Q: What surface does the binder cover?

A: A patch of short helices and loops, mixing acidic and hydrophobic side chains, on a carrier domain-containing protein from Myxococcota. The binder is an antibody Fv, with heavy (HC) and light (LC) chains each numbered sequentially. All structures and binding effects here are computed, and none is experimentally tested.

Q: The target sequence is: MDATSVNQALKGFITEKLLHGDGADLTDHTPLLEWEIVDSLAMVSLLTFVQKTFGVTIPDAEVSPRNFQSIEALQNLIVNVAQDRPEAADGDTNKGA

The starting binder, our first template, is: VH: EVQLVESGGGLVQPGGSLRLSCAASGFTVSDSLMHWVRQAPGKGLEWVASIWAFFGLISYADSVKGRFTISADTSKNTAYLQMNSLRAEDTAVYYCARAFRGYFDYWGQGTLVTVSS VL: DIQMTQSPSSLSASVGDRVTITCRASQSILRRLAWYQQKPGKAPKLLIYSASNLQSGVPSRFSGSRSGTDFTLTISSLQPEDFATYYCQQSFVYPYTFGQGTKVEIK

Here is the predicted structure of the unmutated complex.
């Protein structure tokens, strides 16, 4: 799983769905929680997007401020979780979009 | 309709304690960043503390750190500010406010805390 | 901490006047600035968010603008209900900080 493609997909989703097209100030380090870009309702949409796009189900224990504070933190979480999954997950999740 | 109602203010001696309550309706407290902002008589506004119960995020102004504790009770849809070791400079109207992306779109009417001998 | 410096501290104006209040941040805060109106004995009311966006229910005579770290609130034609104290606030980083306020008084 390529970190650059994960980054681009996250930026696209956050800009379009959470910021309603207003992503001019969005960077890899933008404080997603402190600035309330990701709230409790948006978290559901974001986790669904991650599962459908990357075939990754983030464990409940990893749903934390540390992992969701920025695009960079979330990107690293997704890559790490994907590396811990069986090989079939990569092939099957490309079909689930 | 969104409403915030503060209570628990009053007169207290230096070193004393008070607990302020912020009862909310029209939204779920734990799903929002809730803040306390105070205003000393005739003075400007000072941010005090914030809580986002859903994420377990809490922040304090340096002037109250170690003395004040912000919390929320989801079953009562209420945020709290426990104020210990009160000082004269803590005298203020205390507002609770809901933030949206750091902008306080709803405020309570405030509760007065007076710290005096 | 980010200091927010408002000017002027007070001003006197007549109904119908154009009023301009400025707020300077001590460092870049991007567009993360709000303007509030406060009347005596009342809680503050949000007017402008994200430097220039008008809050719902706020009259269109209020507007906000940004030039670098300088932010401006403009009231295009002052009305009787606009006599109040105005505060700017940054939401870029904790602690959130307010300007010291600008009192707009009847002339």

What would you expect from HC p.Trp52His with LC p.Tyr94Asn?

A: Much weaker predicted binding. HC Trp52 in CDR-H2 rests on target Leu33, Glu36 and Asp39, and LC Tyr94 in CDR-L3 on target Glu34. With both shrunk, no reliable complex emerges, so neither can be singled out.

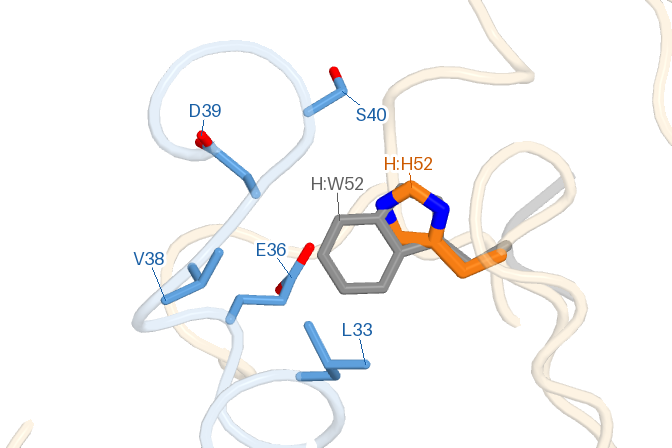
HC p.Trp52His near target Leu33, Glu36 and Asp39, with the old side chain gray, the new one orange and target residues blue. Here and below, any dashes link polar atoms that lie close in one sampled model; the discussion ignores those that don't recur across predictions.

Q: Does HC p.Trp52Tyr alone weaken or strengthen the association?

A: It strengthens it in the model and becomes the template. Tyrosine keeps an aromatic ring but only grazes target Leu33, Glu36 and Val38 through Ser40. These lighter contacts don't explain the gain.

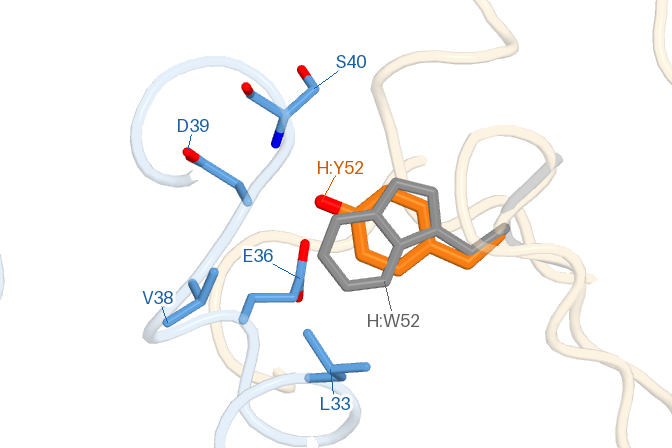
HC p.Trp52Tyr beside target Leu33, Glu36, Val38, Asp39 and Ser40.

Q: Would skipping HC p.Leu57Phe with LC p.Ser91Arg mean missing a better binder?

A: No, predicted binding falls sharply. HC Phe57 trades leucine's hydrophobic partners, target Leu33 and Pro65, for Glu34. LC Arg91, where serine brushed target Trp35, forms a salt bridge with Glu36 and a hydrogen bond to the Glu34 backbone. However, HC Arg101 loses its backbone bond to target Glu36. The new polar contacts apparently cannot compensate.

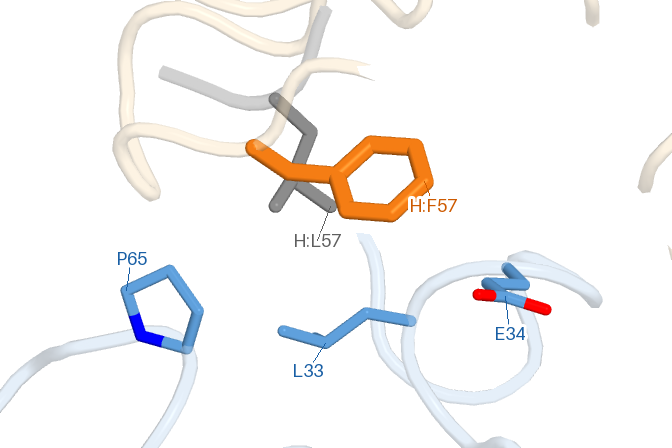
HC p.Leu57Phe with target Leu33, Glu34 and Pro65.

Q: HC p.Ala99Tyr with LC p.Tyr94Lys would impair recognition. True?

A: True, severely, by prediction. HC Ala99 in CDR-H3 just reaches target Glu36, and LC Tyr94 lies against target Glu34. Lysine might seem suited to that acid, but the variant has no dependable modeled placement, leaving the cause open.

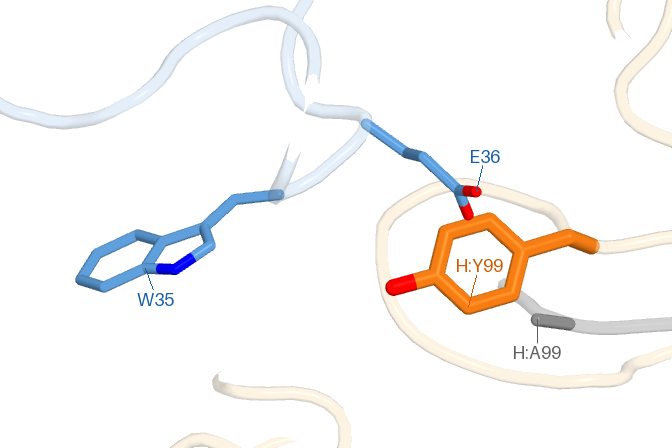
HC p.Ala99Tyr near target Trp35 and Glu36.

Q: Assume HC p.Leu57Met and HC p.Gly102Tyr are introduced. Is binding predicted to drop?

A: Yes, steeply. HC Leu57 covers target Leu33 and Pro65, while HC Gly102 in CDR-H3 skims target Glu36. A ring replacing glycine could crowd the interface, but without a credible complex that remains a guess.

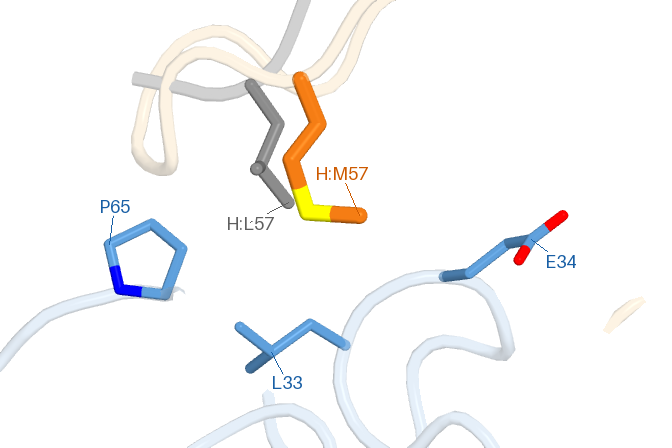
HC p.Leu57Met near target Leu33, Glu34 and Pro65.

Q: What should I expect from HC p.Leu33Gly with HC p.Arg101Phe?

A: Expect far weaker binding. HC Leu33 in CDR-H1 and HC Arg101 in CDR-H3 both press on target Glu36, and the arginine also hydrogen-bonds to Glu36 and the target Leu18 backbone. Removing a side chain and a positive charge here leaves the model unable to settle on a pose.

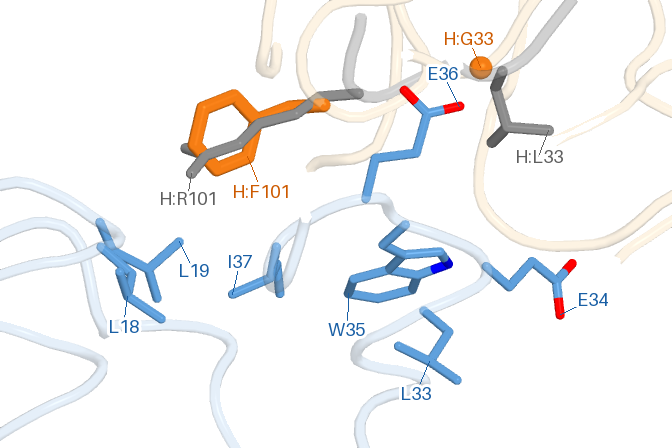
HC p.Arg101Phe and HC p.Leu33Gly near target Leu18, Leu19 and Glu36.

Q: Do HC p.Leu33Tyr and LC p.Tyr96Trp together weaken or strengthen binding?

A: They strengthen it greatly in the prediction, and both enter the template. Where leucine met only target Glu36, HC Tyr33 lies against Glu36, Val38 and Asp39 and hydrogen-bonds to the target backbone at Leu33 and Val38. LC position 96, in CDR-L3, goes from grazing target Glu34 to resting on Glu36.

Nearby, HC His35 gains a hydrogen bond to target Glu36, HC Tyr52 gains one to Ser40, and HC Phe54 shifts from Ser40 to Met43, though HC Arg101 releases the Leu18 backbone. The pair probably seats this loop more snugly.

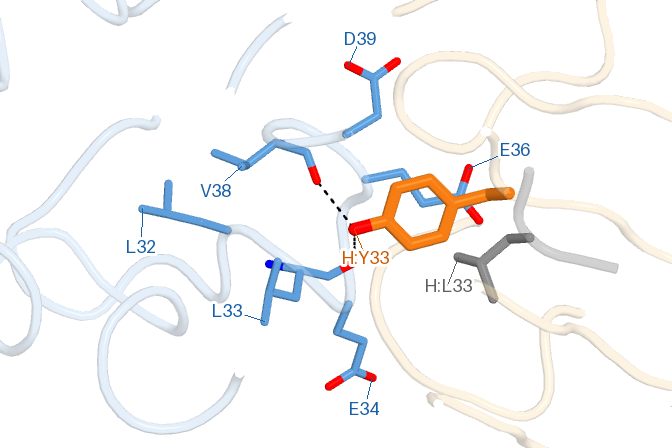
HC p.Leu33Tyr with target Leu33, Glu36, Val38 and Asp39.

Q: Would leaving out HC p.Asp31Gly with LC p.Ser91Asn cost us a better binder?

A: Yes, modeled binding improves, and both are carried forward. HC Gly31 in CDR-H1 gives up aspartate's side-chain contacts with target Ser40 but holds it through backbone hydrogen bonds. LC Asn91 brushes target Trp35, as serine did. Elsewhere, HC Phe100 reaches target His20, HC Arg101 bonds to the Leu19 backbone and LC Tyr94 to Glu36, while a salt bridge to Asp22 and a backbone bond to Glu36 disappear. Shedding negative charge may help against this acidic surface.

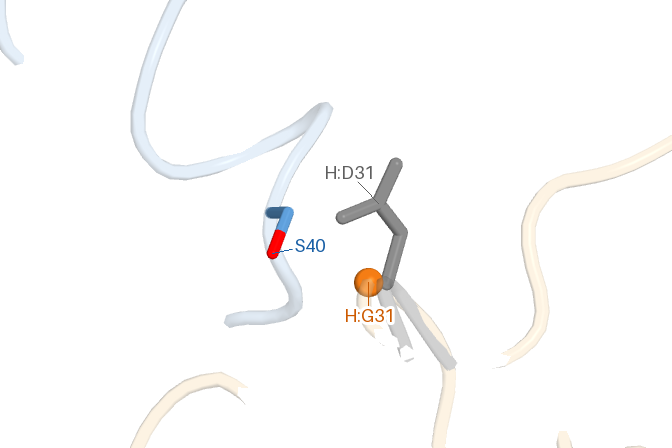
HC p.Asp31Gly beside target Ser40.

Q: LC p.Arg31Ser with LC p.Tyr94Phe would impair recognition. True?

A: True, the predicted loss is large. LC Arg31 in CDR-L1 forms a salt bridge with target Asp22 and a backbone bond to Asp25, whereas serine merely grazes Asp25. LC Phe94 still covers target Glu34 but loses the hydrogen bonds to Glu34 and Glu36. HC Tyr33 also lets go of the target Leu33 backbone. Either mutation could be responsible.

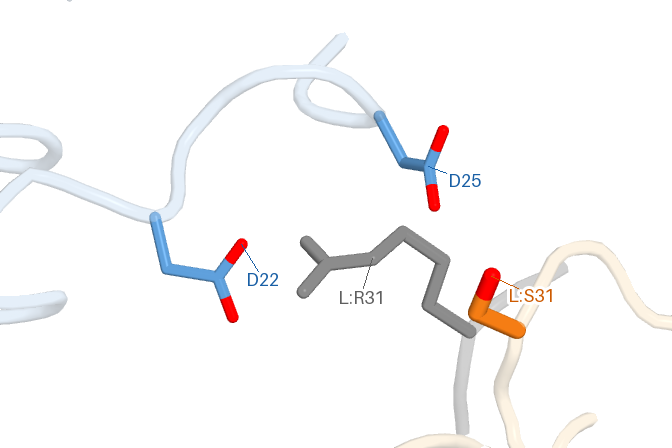
LC p.Arg31Ser with target Asp22 and Asp25.

Q: With HC p.Gly31Asp and HC p.Tyr33Phe, is binding predicted to drop?

A: Yes, it declines. HC Asp31 keeps the backbone bonds to target Ser40 and adds packing, but restores a negative charge. HC Phe33 stays against target Glu36 and Asp39 yet, lacking a hydroxyl, loses both bonds to the target backbone. That hydroxyl likely matters, though this variant doesn't isolate it.

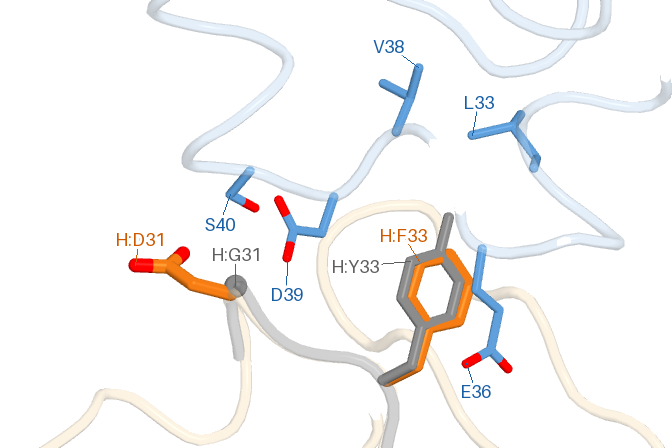
HC p.Tyr33Phe and HC p.Gly31Asp with target Leu33, Glu36, Val38, Asp39 and Ser40.

Q: What would you expect from HC p.Phe55Val with LC p.Ser50Pro?

A: Much weaker binding, by the model. HC Phe55 in CDR-H2 spans target Leu33, Met43, Val63, Ser64 and Pro65, while the smaller valine reaches only Leu33 and Val63. In CDR-L2, LC Pro50 loses serine's hydrogen bond to target Asp22. CDR-H3 contacts with target Leu19 and His20 go too, so the damage seems widespread.

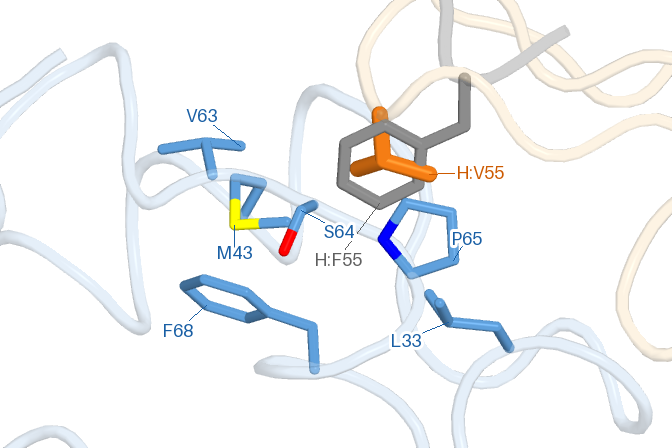
HC p.Phe55Val with target Leu33, Met43, Val63, Ser64 and Pro65.

Q: Does HC p.Gly102Leu with LC p.Trp96Tyr weaken or strengthen the association?

A: It is predicted to weaken it. HC Leu102 meets target Leu19 and Ile37, where glycine skimmed Trp35 and Glu36. LC Tyr96 stays on target Glu36 and adds a hydrogen bond. But HC Leu57 leaves target Pro65, HC Phe100 leaves His20, and HC Arg101 leaves Leu19. The new contacts may come at the price of a shifted fit.

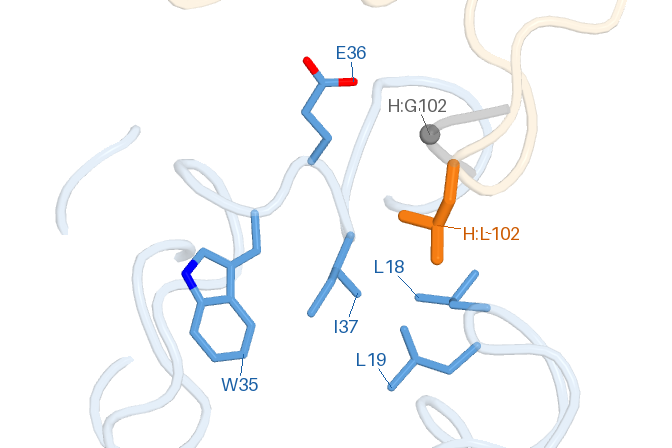
HC p.Gly102Leu near target Leu19, Trp35, Glu36 and Ile37, with the old binder laid onto the new pose.

Q: Would passing over HC p.Tyr33Met mean missing a better binder?

A: No, computed binding falls a long way. Methionine touches target Glu34 and Glu36 but loses tyrosine's bonds to the Leu33 and Val38 backbone. HC Gly31 and HC Tyr52 each lose a bond to target Ser40, and HC His35 loses its bond to Glu36. This single mutation suggests that tyrosine also positions its neighbors.

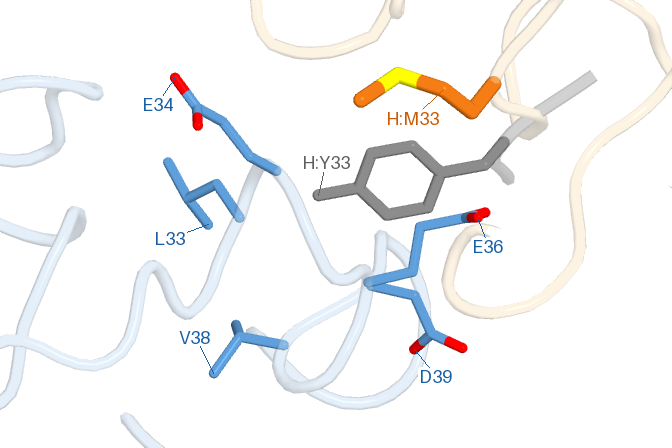
HC p.Tyr33Met with target Leu33, Glu34, Glu36, Val38 and Asp39.

Q: HC p.Tyr33Arg with LC p.Trp96Tyr would impair recognition. True?

A: True, and heavily, in the prediction. HC Arg33 keeps the bond to the target Leu33 backbone and forms a salt bridge with Glu36, but abandons Val38 and Asp39. LC Tyr96 swaps packing on target Glu36 for a bond to the Glu34 backbone. HC Tyr52 loses its bond to target Ser40, and HC Phe54 leaves Met43. Charge pairing seems a poor substitute for the template's aromatic fit.

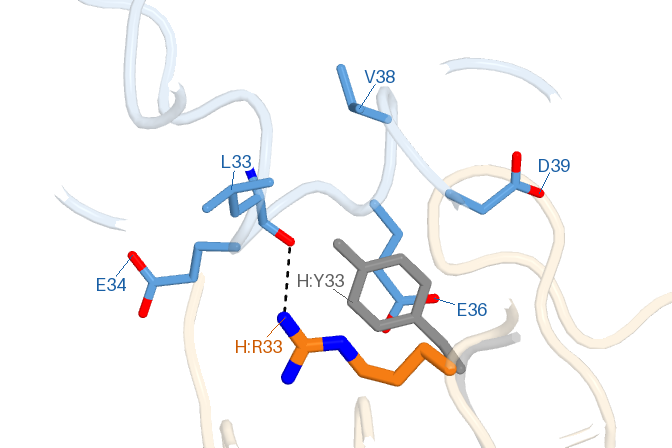
HC p.Tyr33Arg with target Leu33, Glu36, Val38 and Asp39.

Q: Assume HC p.Gly102Asn is introduced. Is binding predicted to drop?

A: Yes, it drops. Asparagine turns glycine's light touch on target Trp35 and Glu36 into packing and adds a hydrogen bond to the Trp35 backbone. The contacts don't explain the decline, though CDR-H3 may need glycine's flexibility or small size.

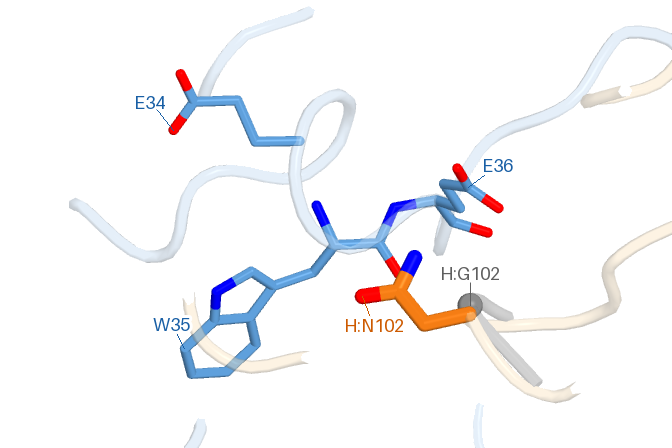
HC p.Gly102Asn with target Glu34, Trp35 and Glu36.

Q: Which design comes out best?

A: The template carrying HC p.Asp31Gly, p.Leu33Tyr and p.Trp52Tyr, with LC p.Ser91Asn and p.Tyr96Trp. It has a confidently modeled interface and is predicted to bind far better than the start.

Its sequence is: VH: EVQLVESGGGLVQPGGSLRLSCAASGFTVSGSYMHWVRQAPGKGLEWVASIYAFFGLISYADSVKGRFTISADTSKNTAYLQMNSLRAEDTAVYYCARAFRGYFDYWGQGTLVTVSS VL: DIQMTQSPSSLSASVGDRVTITCRASQSILRRLAWYQQKPGKAPKLLIYSASNLQSGVPSRFSGSRSGTDFTLTISSLQPEDFATYYCQQNFVYPWTFGQGTKVEIK

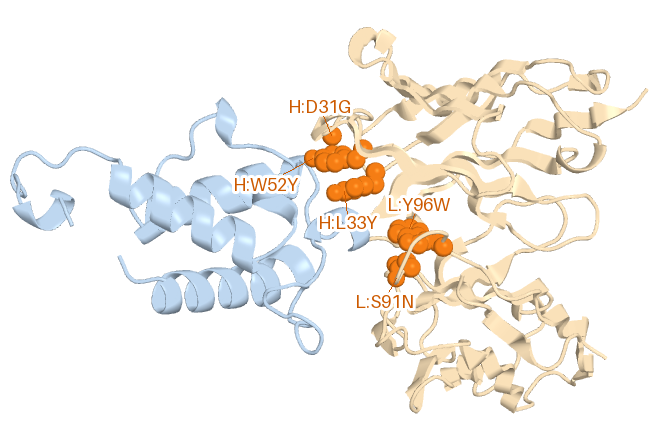
The whole final complex, with the target pale blue, the binder pale orange and side chains that differ from the start as orange spheres.

Q: What does this target want from a binder?

A: The predictions favor aromatic side chains, several able to hydrogen-bond, around the target stretch from Leu33 to Ser40. HC Tyr33 has the clearest support, pairing a ring with bonds to the target backbone. HC His35, LC Tyr94 and LC Trp96 surround target Glu36, HC Tyr52 and the HC Gly31 backbone hold Ser40, and LC Arg32 and LC Phe92 cover Trp35.

On one flank, hydrophobic HC Phe54, Phe55 and Leu57 cover target Leu33, Met43 and Pro65. On the other, LC Arg31 and Ser50 offer charge and a hydrogen bond to target Asp22, while HC Phe100 and Arg101 engage His20. Much of this rests on paired mutations or contacts alone.

The models discourage replacing HC Tyr33, enlarging HC Gly102, or stripping polar groups that face the target's acids. They also disfavor the variants that gain a salt bridge to target Glu36 while giving up established contacts.